A binder for this site on an exosome protein from Candidatus Woesearchaeota archaeon has to cover exposed aromatic and aliphatic side chains on a set of strands while accommodating charges of both signs around them. The structures and the direction of each binding change came from computation, and none was checked by experiment.

The target sequence: MKLAHAILITVFAKEEESLAAVKEGLVALLAFDNPENENIMIEQRIATGFNERRISIFSTKLSKERHTFQFIRRLIGLISKKDMARIRKELESRVDEECNFFLRFEKGPWNEGRKLVLTDSGECYHIRMSVAAFPAKREVALAVLRELL

The starting design, a helical minibinder of 94 residues: MVDKEKWEKFLEGLSKEEIVFVLEFLADEGEEVGDKEEALELLEAVIDYAGKVINKSKAEKLKKKIKKTFENVDPEEFFKNVKKNIREFFDELQ

A model of the two together, with the target as the first chain:
């Protein structure tokens, strides 16, 4: 049973941060040791931010059923019991009319110790999951997520 | 000076939720730097883009609210209000 059509993972890197460390953190979040062997590409975009300093955004999109399934299964296993309870409680606010489901996890704890900590901050790994709801309605997506989580 | 063209390229293809994520990132970064003027310029560039691709009326409302707060408060209060207004903007898009 397909759970998601696609998953987009996004993270910012400031000029003073190690781009390699942030990129490694993104790769480590994926359920795959070598994304290139799976044809999973990591895209980088660059803008000029505060004080003429570089801001990078790294993003990757999972669209194959095997990739989305493995990512979701691993992610659920890593989320703490406390944070999972919070996600379930907040589920209505995390799903939009287009059946997208949103999560954010703190950059620091993940980069330093591979610990997922739920956050509302912009200093995060941002996850957008396009829920496979049939029909494609928000209430159906919510039902799918209630069964999954 | 904000390079509006480069920011539009940076934002291209992002969903409304991801544009809101960019706004929240800029607000957090602006608070850390403590520079209201540069934060306003960067935020306005992204809000103007949101007006083009999401909702012009609501983006203009957000911009006006942020500018109104800018003149009357210290940086810490400014960024607190900016984050609140970004959250309200997102909620109004639902």
């Amino acid at each position: 049973m397909k759970l998601a059509h696609a998953i987009l993972i996004t993270v910012f890197a400031k000029e003073e941060e190690s781009l390699a460390a942030v990129k490694e953190g993104l790769v480590a979040l994926l359920a795959f040791d070598n994304p290139e062997n799976e044809n999973i590409m990591i895209e980088q975009r660059i803008a000029t931010g505060f004080n003429e300093r570089r801001i990078s955004i790294f993003s990757t999109k999972l669209s194959k059923e095997r990739h989305t399934f493995q990512f979701i299964r691993r992610l659920i296993g890593l989320i703490s019991k406390k944070d999972m309870a919070r996600i379930r409680k907040e589920l209505e606010s995390r799903v939009d009319e287009e059946c997208n489901f949103f999560l954010r996890f703190e950059k620091g704890p993940w980069n330093e110790g591979r610990k997922l900590v739920l956050t509302d901050s912009g200093e995060c790994y941002h996850i957008r999951m396009s829920v496979a709801a049939f029909p494609a309605k928000r209430e159906v997506a919510l039902a799918v997520l209630r069964e999954l989580l | 000076m904000v390079d509006k063209e480069k920011w539009e390229k940076f934002l291209e293809g992002l969903s409304k939720e991801e544009i809101v994520f960019v706004l929240e990132f800029l607000a957090d970064e602006g608070e850390e730097v403590g520079d209201k003027e540069e934060a306003l310029e960067l935020l306005e560039a992204v809000i103007d883009y949101a007006g083009k691709v999401i909702n012009k009326s609501k983006a203009e409302k957000l911009k006006k609210k942020i500018k109104k707060t800018f003149e009357n408060v210290d940086p810490e209060e400014f960024f607190k209000n900016v984050k609140k207004n970004i959250r309200e903007f997102f909620d109004e898009l639902q």

The binder's second helix ran across the target's Phe12 and His126, with acidic side chains reaching toward Lys14, Arg104 and Arg128. Its first helix met the strand around target Ala47, and its third lay against the loop bearing Phe50.

The first candidate carried F25N in helix 2, replacing a ring that rested on target Phe12, Lys14 and Ile55. Computed binding was about the same, so the starting design remained the current lead. The asparagine kept the Phe12 contact and hydrogen-bonded to the target backbone at Gly122, which may have offset the lost packing.

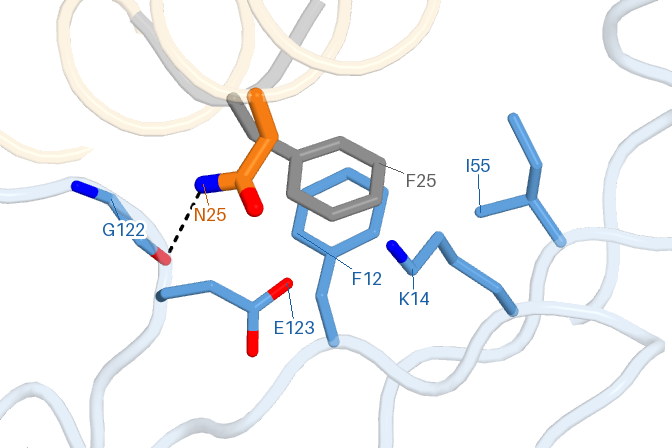
F25N is shown with target Phe12, Lys14, Ile55 and Gly122, with the old side chain gray, the new one orange and target residues blue. Dashes in these pictures mark polar contacts in a single prediction; the text goes by what most predictions agree on, which may be fewer bonds.

A turn further along, E29D shortened a glutamate that touched target Phe50 and paired with Lys14, but also sat near the like charge of Glu16. Predicted affinity increased, and this candidate became the current lead. The aspartate still touched Lys14 and Phe50, but made its salt bridge with target Arg53. Escaping Glu16 while keeping a positive partner probably accounted for the gain.

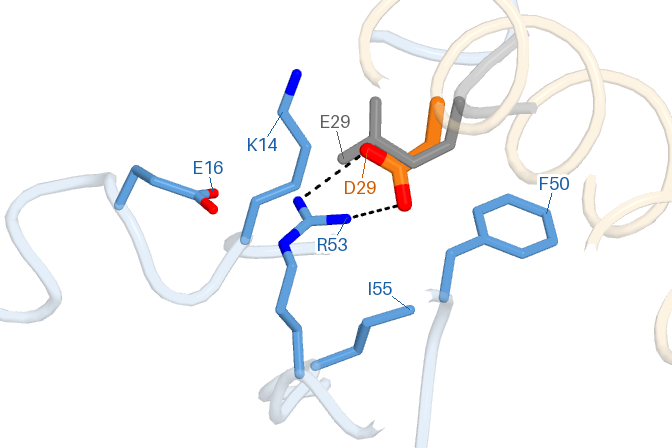
E29D is shown with target Lys14, Glu16, Phe50 and Arg53.

In helix 3, A39W put an indole where a methyl group had met target Phe50. Computed binding went down sharply. The tryptophan also lay against Phe50, and binder Val33 regained contact with that ring, so the contacts did not explain the loss. Crowding is one possibility.

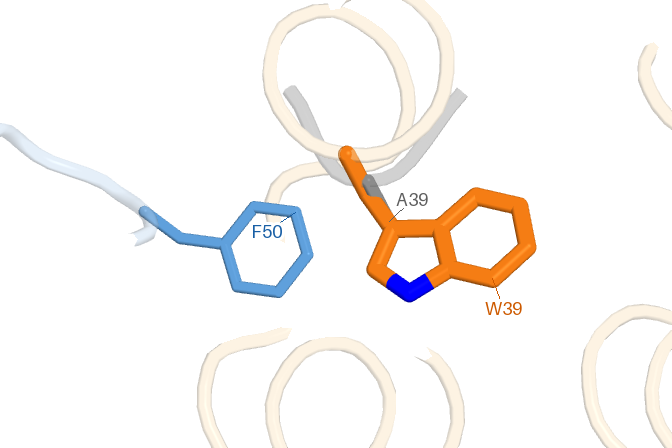
A39W is shown beside target Phe50.

E17D shortened a helix 2 glutamate that, in the current lead, lay against target Phe102, hydrogen-bonded to His126 and paired with Arg104. The substitution was expected to hurt badly. Aspartate kept the Phe102 contact and the hydrogen bond but lost the salt bridge, while binder Glu18 came away from Phe102 and His126. The extra methylene apparently supplied useful reach.

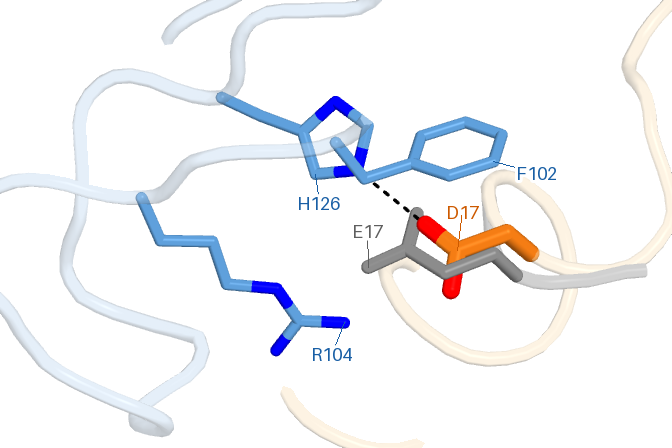
E17D is shown with target Phe102, Arg104 and His126.

Next came L26P, at a helix 2 leucine that only grazed target Phe50. Predicted affinity decreased greatly, and the binder could not be placed reliably on the target. Proline lacks the amide hydrogen that a helix relies on, so it probably distorted the main binding helix.

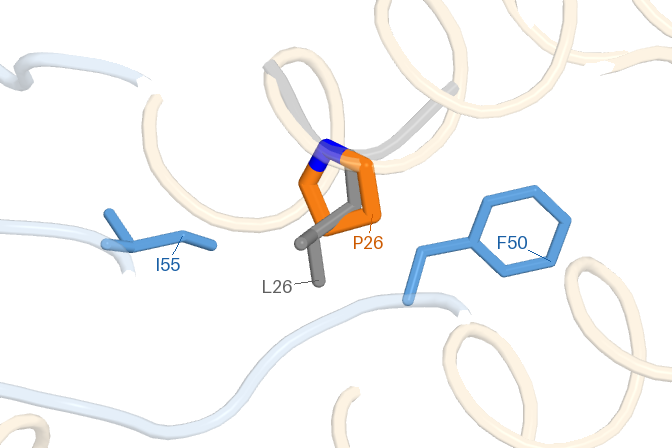
L26P is shown with target Phe50 and Ile55.

E32D trimmed a helix 2 glutamate that formed a salt bridge with target Lys14. Computed binding hardly moved, and the substitution was not kept. Aspartate preserved the bridge, though close to the target's acidic Glu16, which suggested that either length could serve.

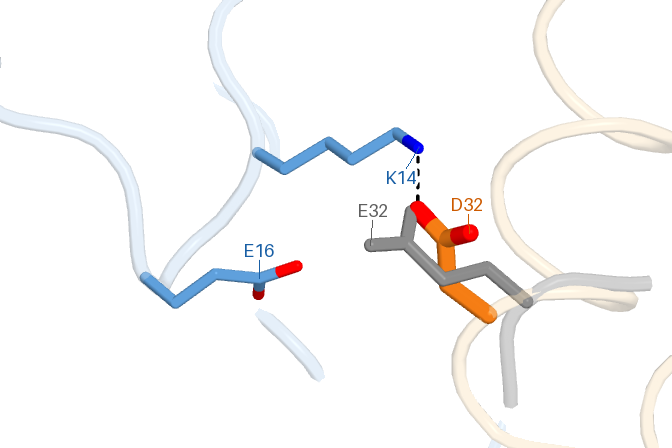
E32D is shown with target Lys14 and Glu16.

The same exchange elsewhere on that helix, E24D, altered a glutamate paired with target Arg104. Computed binding went up, and the current lead now carried E24D/E29D. The salt bridge survived, and binder Asp28 gained a hydrogen bond to the backbone of target Gly122, although binder Leu42 lost touch with target Gly49. The shorter link may have seated the helix better against the Gly122 loop.

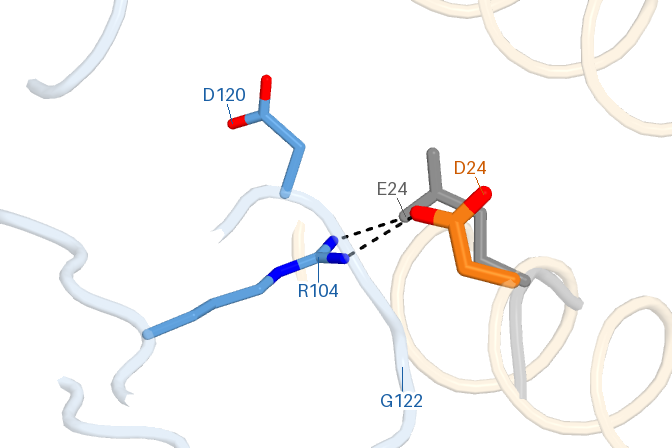
E24D is shown with target Arg104, Asp120 and Gly122.

D29Y replaced the binder aspartate that touched target Phe50 and paired with Arg53, and that in this background lay near Glu16. Predicted affinity increased, making this candidate the current lead. The tyrosine lay against target Lys14, Glu16, Phe50, Arg53 and Ile55, and hydrogen-bonded to Glu16 and the backbone of Glu15. Broad packing, along with turning a repulsive neighbour into a partner, seemed to outweigh the lost salt bridge.

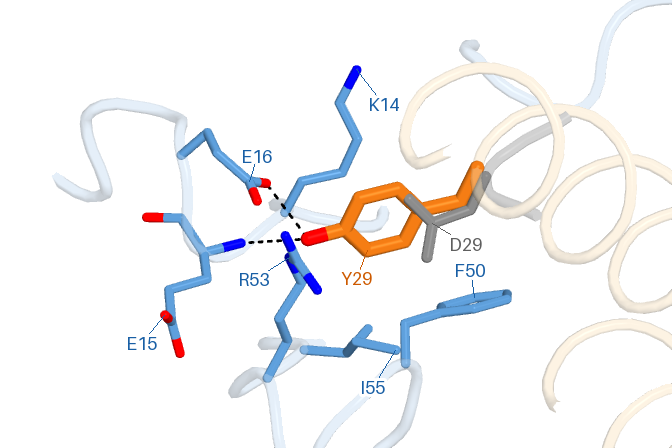
D29Y is shown with target Lys14, Glu15, Glu16, Phe50, Arg53 and Ile55.

I54L changed a helix 3 residue that had no persistent contact with the target. Predicted affinity stayed level, and isoleucine was retained. Leucine made no lasting contact either, as one might expect of a conservative exchange away from the interface.

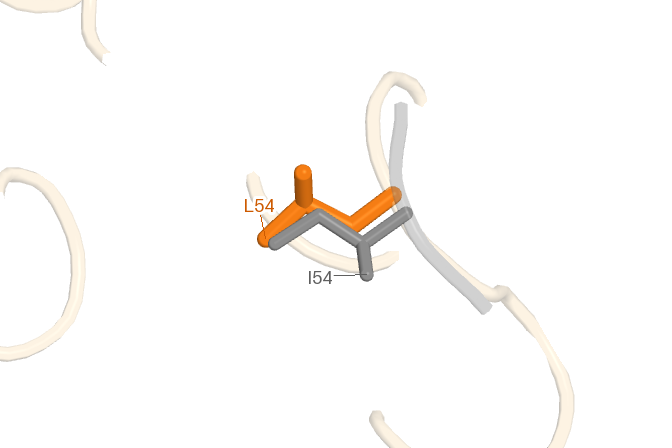
I54L is shown with no target residue near enough to draw.

In helix 5, F90W enlarged a ring that just brushed target Ser93. It was expected neither to help nor to hurt, and the current lead stood. Tryptophan made equally little contact, so its added surface probably went unused.

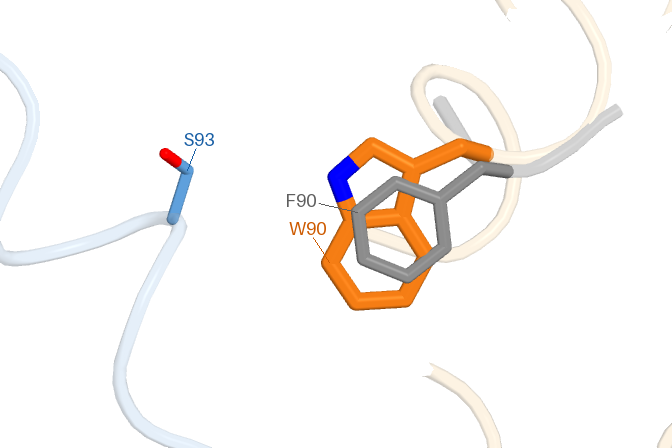
F90W is shown beside target Ser93.

E18R reversed the charge of a helix 2 glutamate that lay against target Phe102 and His126 and paired with Arg128. Computed binding went down. The arginine left those partners to touch target Leu8 and hydrogen-bond to Thr10, plausibly because Arg128 repelled it.

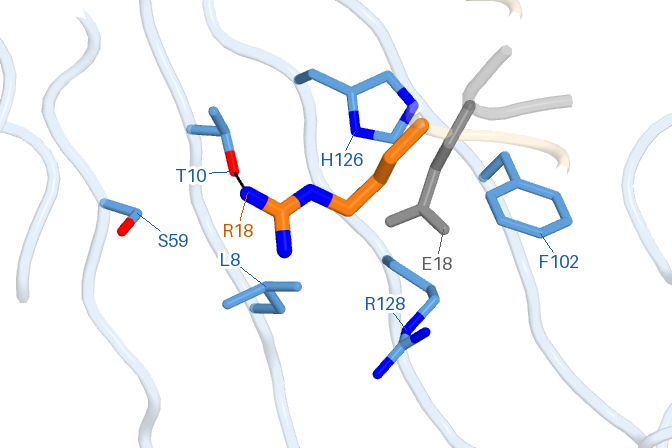
E18R is shown with target Leu8, Thr10, Phe102, His126 and Arg128.

Y29H put a smaller ring in place of the binder tyrosine that spanned target Lys14, Glu16, Phe50, Arg53 and Ile55. Predicted affinity fell steeply. Histidine touched only target Lys14 and Glu123 and made neither of the tyrosine's hydrogen bonds. Aromatic character alone was apparently insufficient without the phenol's reach.

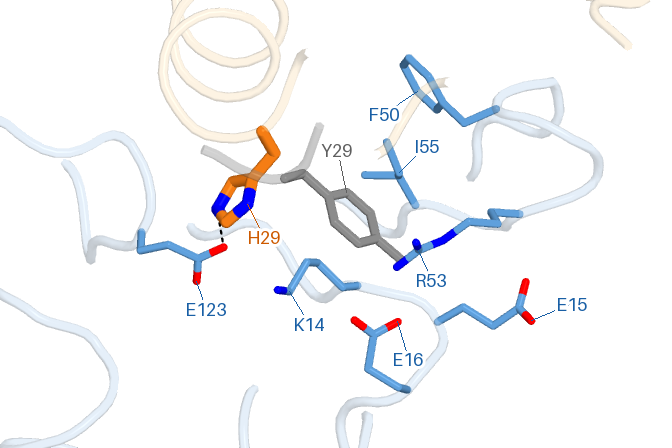
Y29H is shown with target Lys14, Glu16, Phe50, Arg53 and Glu123.

With F25L, an aliphatic side chain replaced the binder ring now resting on target Phe12, Lys14, Ile55 and Gly122. Computed binding dropped a long way. Leucine kept only Phe12 and Gly122, and binder Tyr29 lost its packing with target Glu16 and its bond to the Glu15 backbone. Since asparagine had been tolerated earlier, the ring may have mattered more once Tyr29 was present, or leucine may have suffered for lacking asparagine's compensating hydrogen bond.

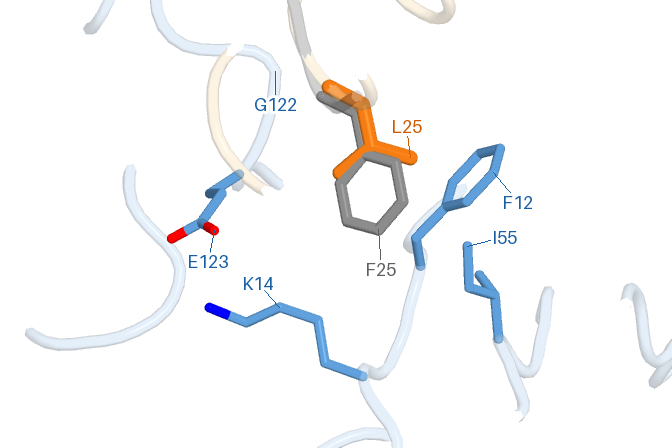
F25L is shown with target Phe12, Lys14, Ile55 and Gly122.

E18L removed the binder charge that paired with target Arg128 beside Phe102 and His126. There was little change in predicted affinity, and glutamate stayed. Leucine touched target Thr10, binder Glu17 lost its polar contacts, and binder Phe10 shifted toward the target's Arg45 strand. Taken with E18R, this suggested that the site could spare the salt bridge more easily than it could accept a positive charge.

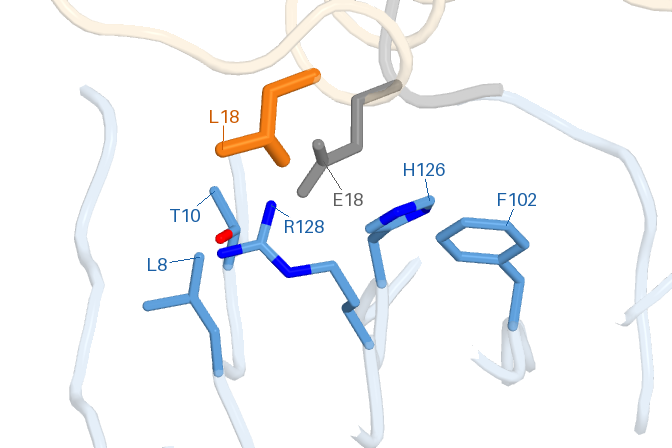
E18L is shown with target Thr10, Phe102, His126 and Arg128.

Y29Q exchanged the binder's phenol, lodged between the target's Glu16 loop and Phe50, for a flexible amide. The substitution was expected to hurt. Glutamine retained only the Phe50 contact, and neighbouring binder residues also lost packing, again pointing to the value of filling this space. The contacts did not clearly explain why it cost less than histidine.

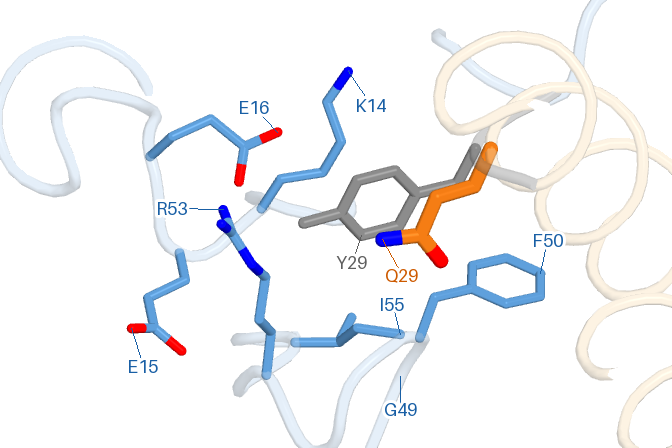
Y29Q is shown with target Lys14, Glu15, Glu16, Phe50 and Arg53.

L26K introduced a charge at the binder leucine that by now sat against target Phe50. Predicted affinity decreased sharply. Lysine scarcely reached the ring, binder Tyr29 lost its bond to the target backbone, and binder Glu32 and Val33 lost packing. The leucine probably provided nonpolar support for this stretch of the interface.

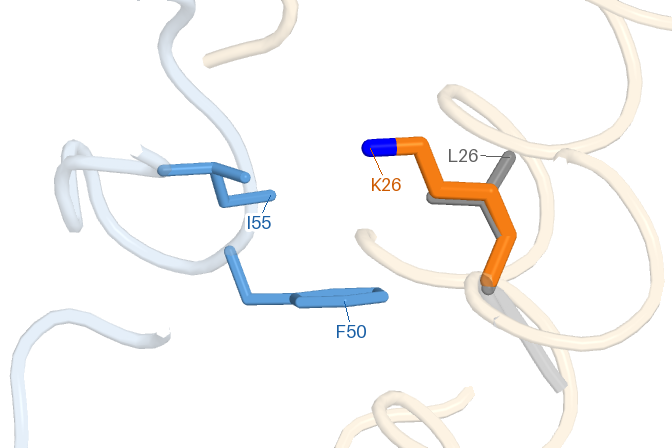
L26K is shown with target Phe50 and Ile55.

In helix 1, F10Q replaced a ring in contact with target Phe12, Arg45 and Ile57. Computed binding was essentially unchanged, and the current lead was kept. Glutamine hydrogen-bonded to target Arg45 and the backbone of Ile46, apparently a fair trade for the packing.

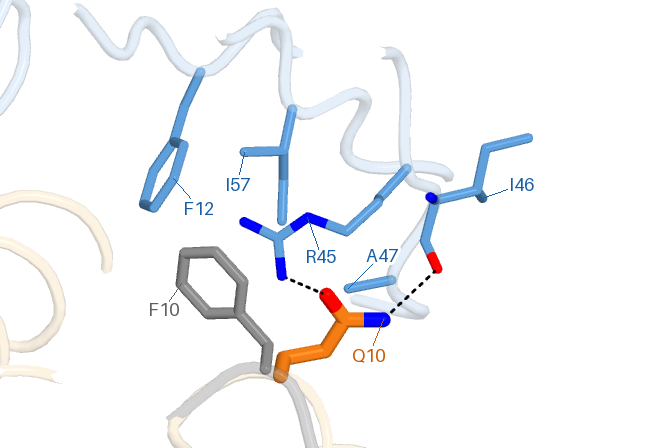
F10Q is shown with target Phe12, Arg45, Ile46 and Ile57.

The best design overall was the candidate produced by D29Y, which differed from the start by E24D/E29Y. Its predicted binding was far better than that of the starting design, and its interface was modelled with confidence.

Its sequence: MVDKEKWEKFLEGLSKEEIVFVLDFLADYGEEVGDKEEALELLEAVIDYAGKVINKSKAEKLKKKIKKTFENVDPEEFFKNVKKNIREFFDELQ

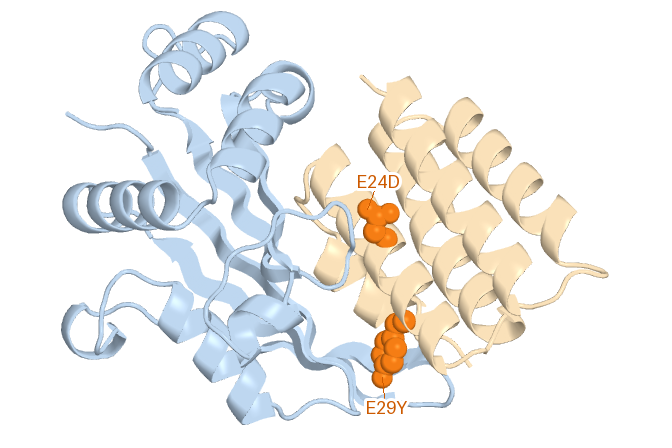
The whole final complex is shown with the target pale blue, the binder pale orange and the side chains changed by E24D/E29Y as orange spheres.

Against this target, the predictions favored an intact second helix with a nonpolar and aromatic centre. Tyrosine suited binder position 29 best of the residues tried, linking the target's Glu16 loop to Phe50 and Arg53, with binder Phe25 and Leu26 in support. Binder Trp7 and Phe21 also packed against the target in the models, but were never varied. The acids facing target Arg104 were preferred at particular lengths, glutamate at binder position 17 and aspartate at 24, whereas position 32 accepted either. Position 18 tolerated leucine and position 10 glutamine, while conservative changes at 54 and 90 offered nothing. The predictions argued against arginine at 18, leucine at 25 alongside Tyr29, proline or lysine at 26, smaller polar replacements for Tyr29, and tryptophan at 39.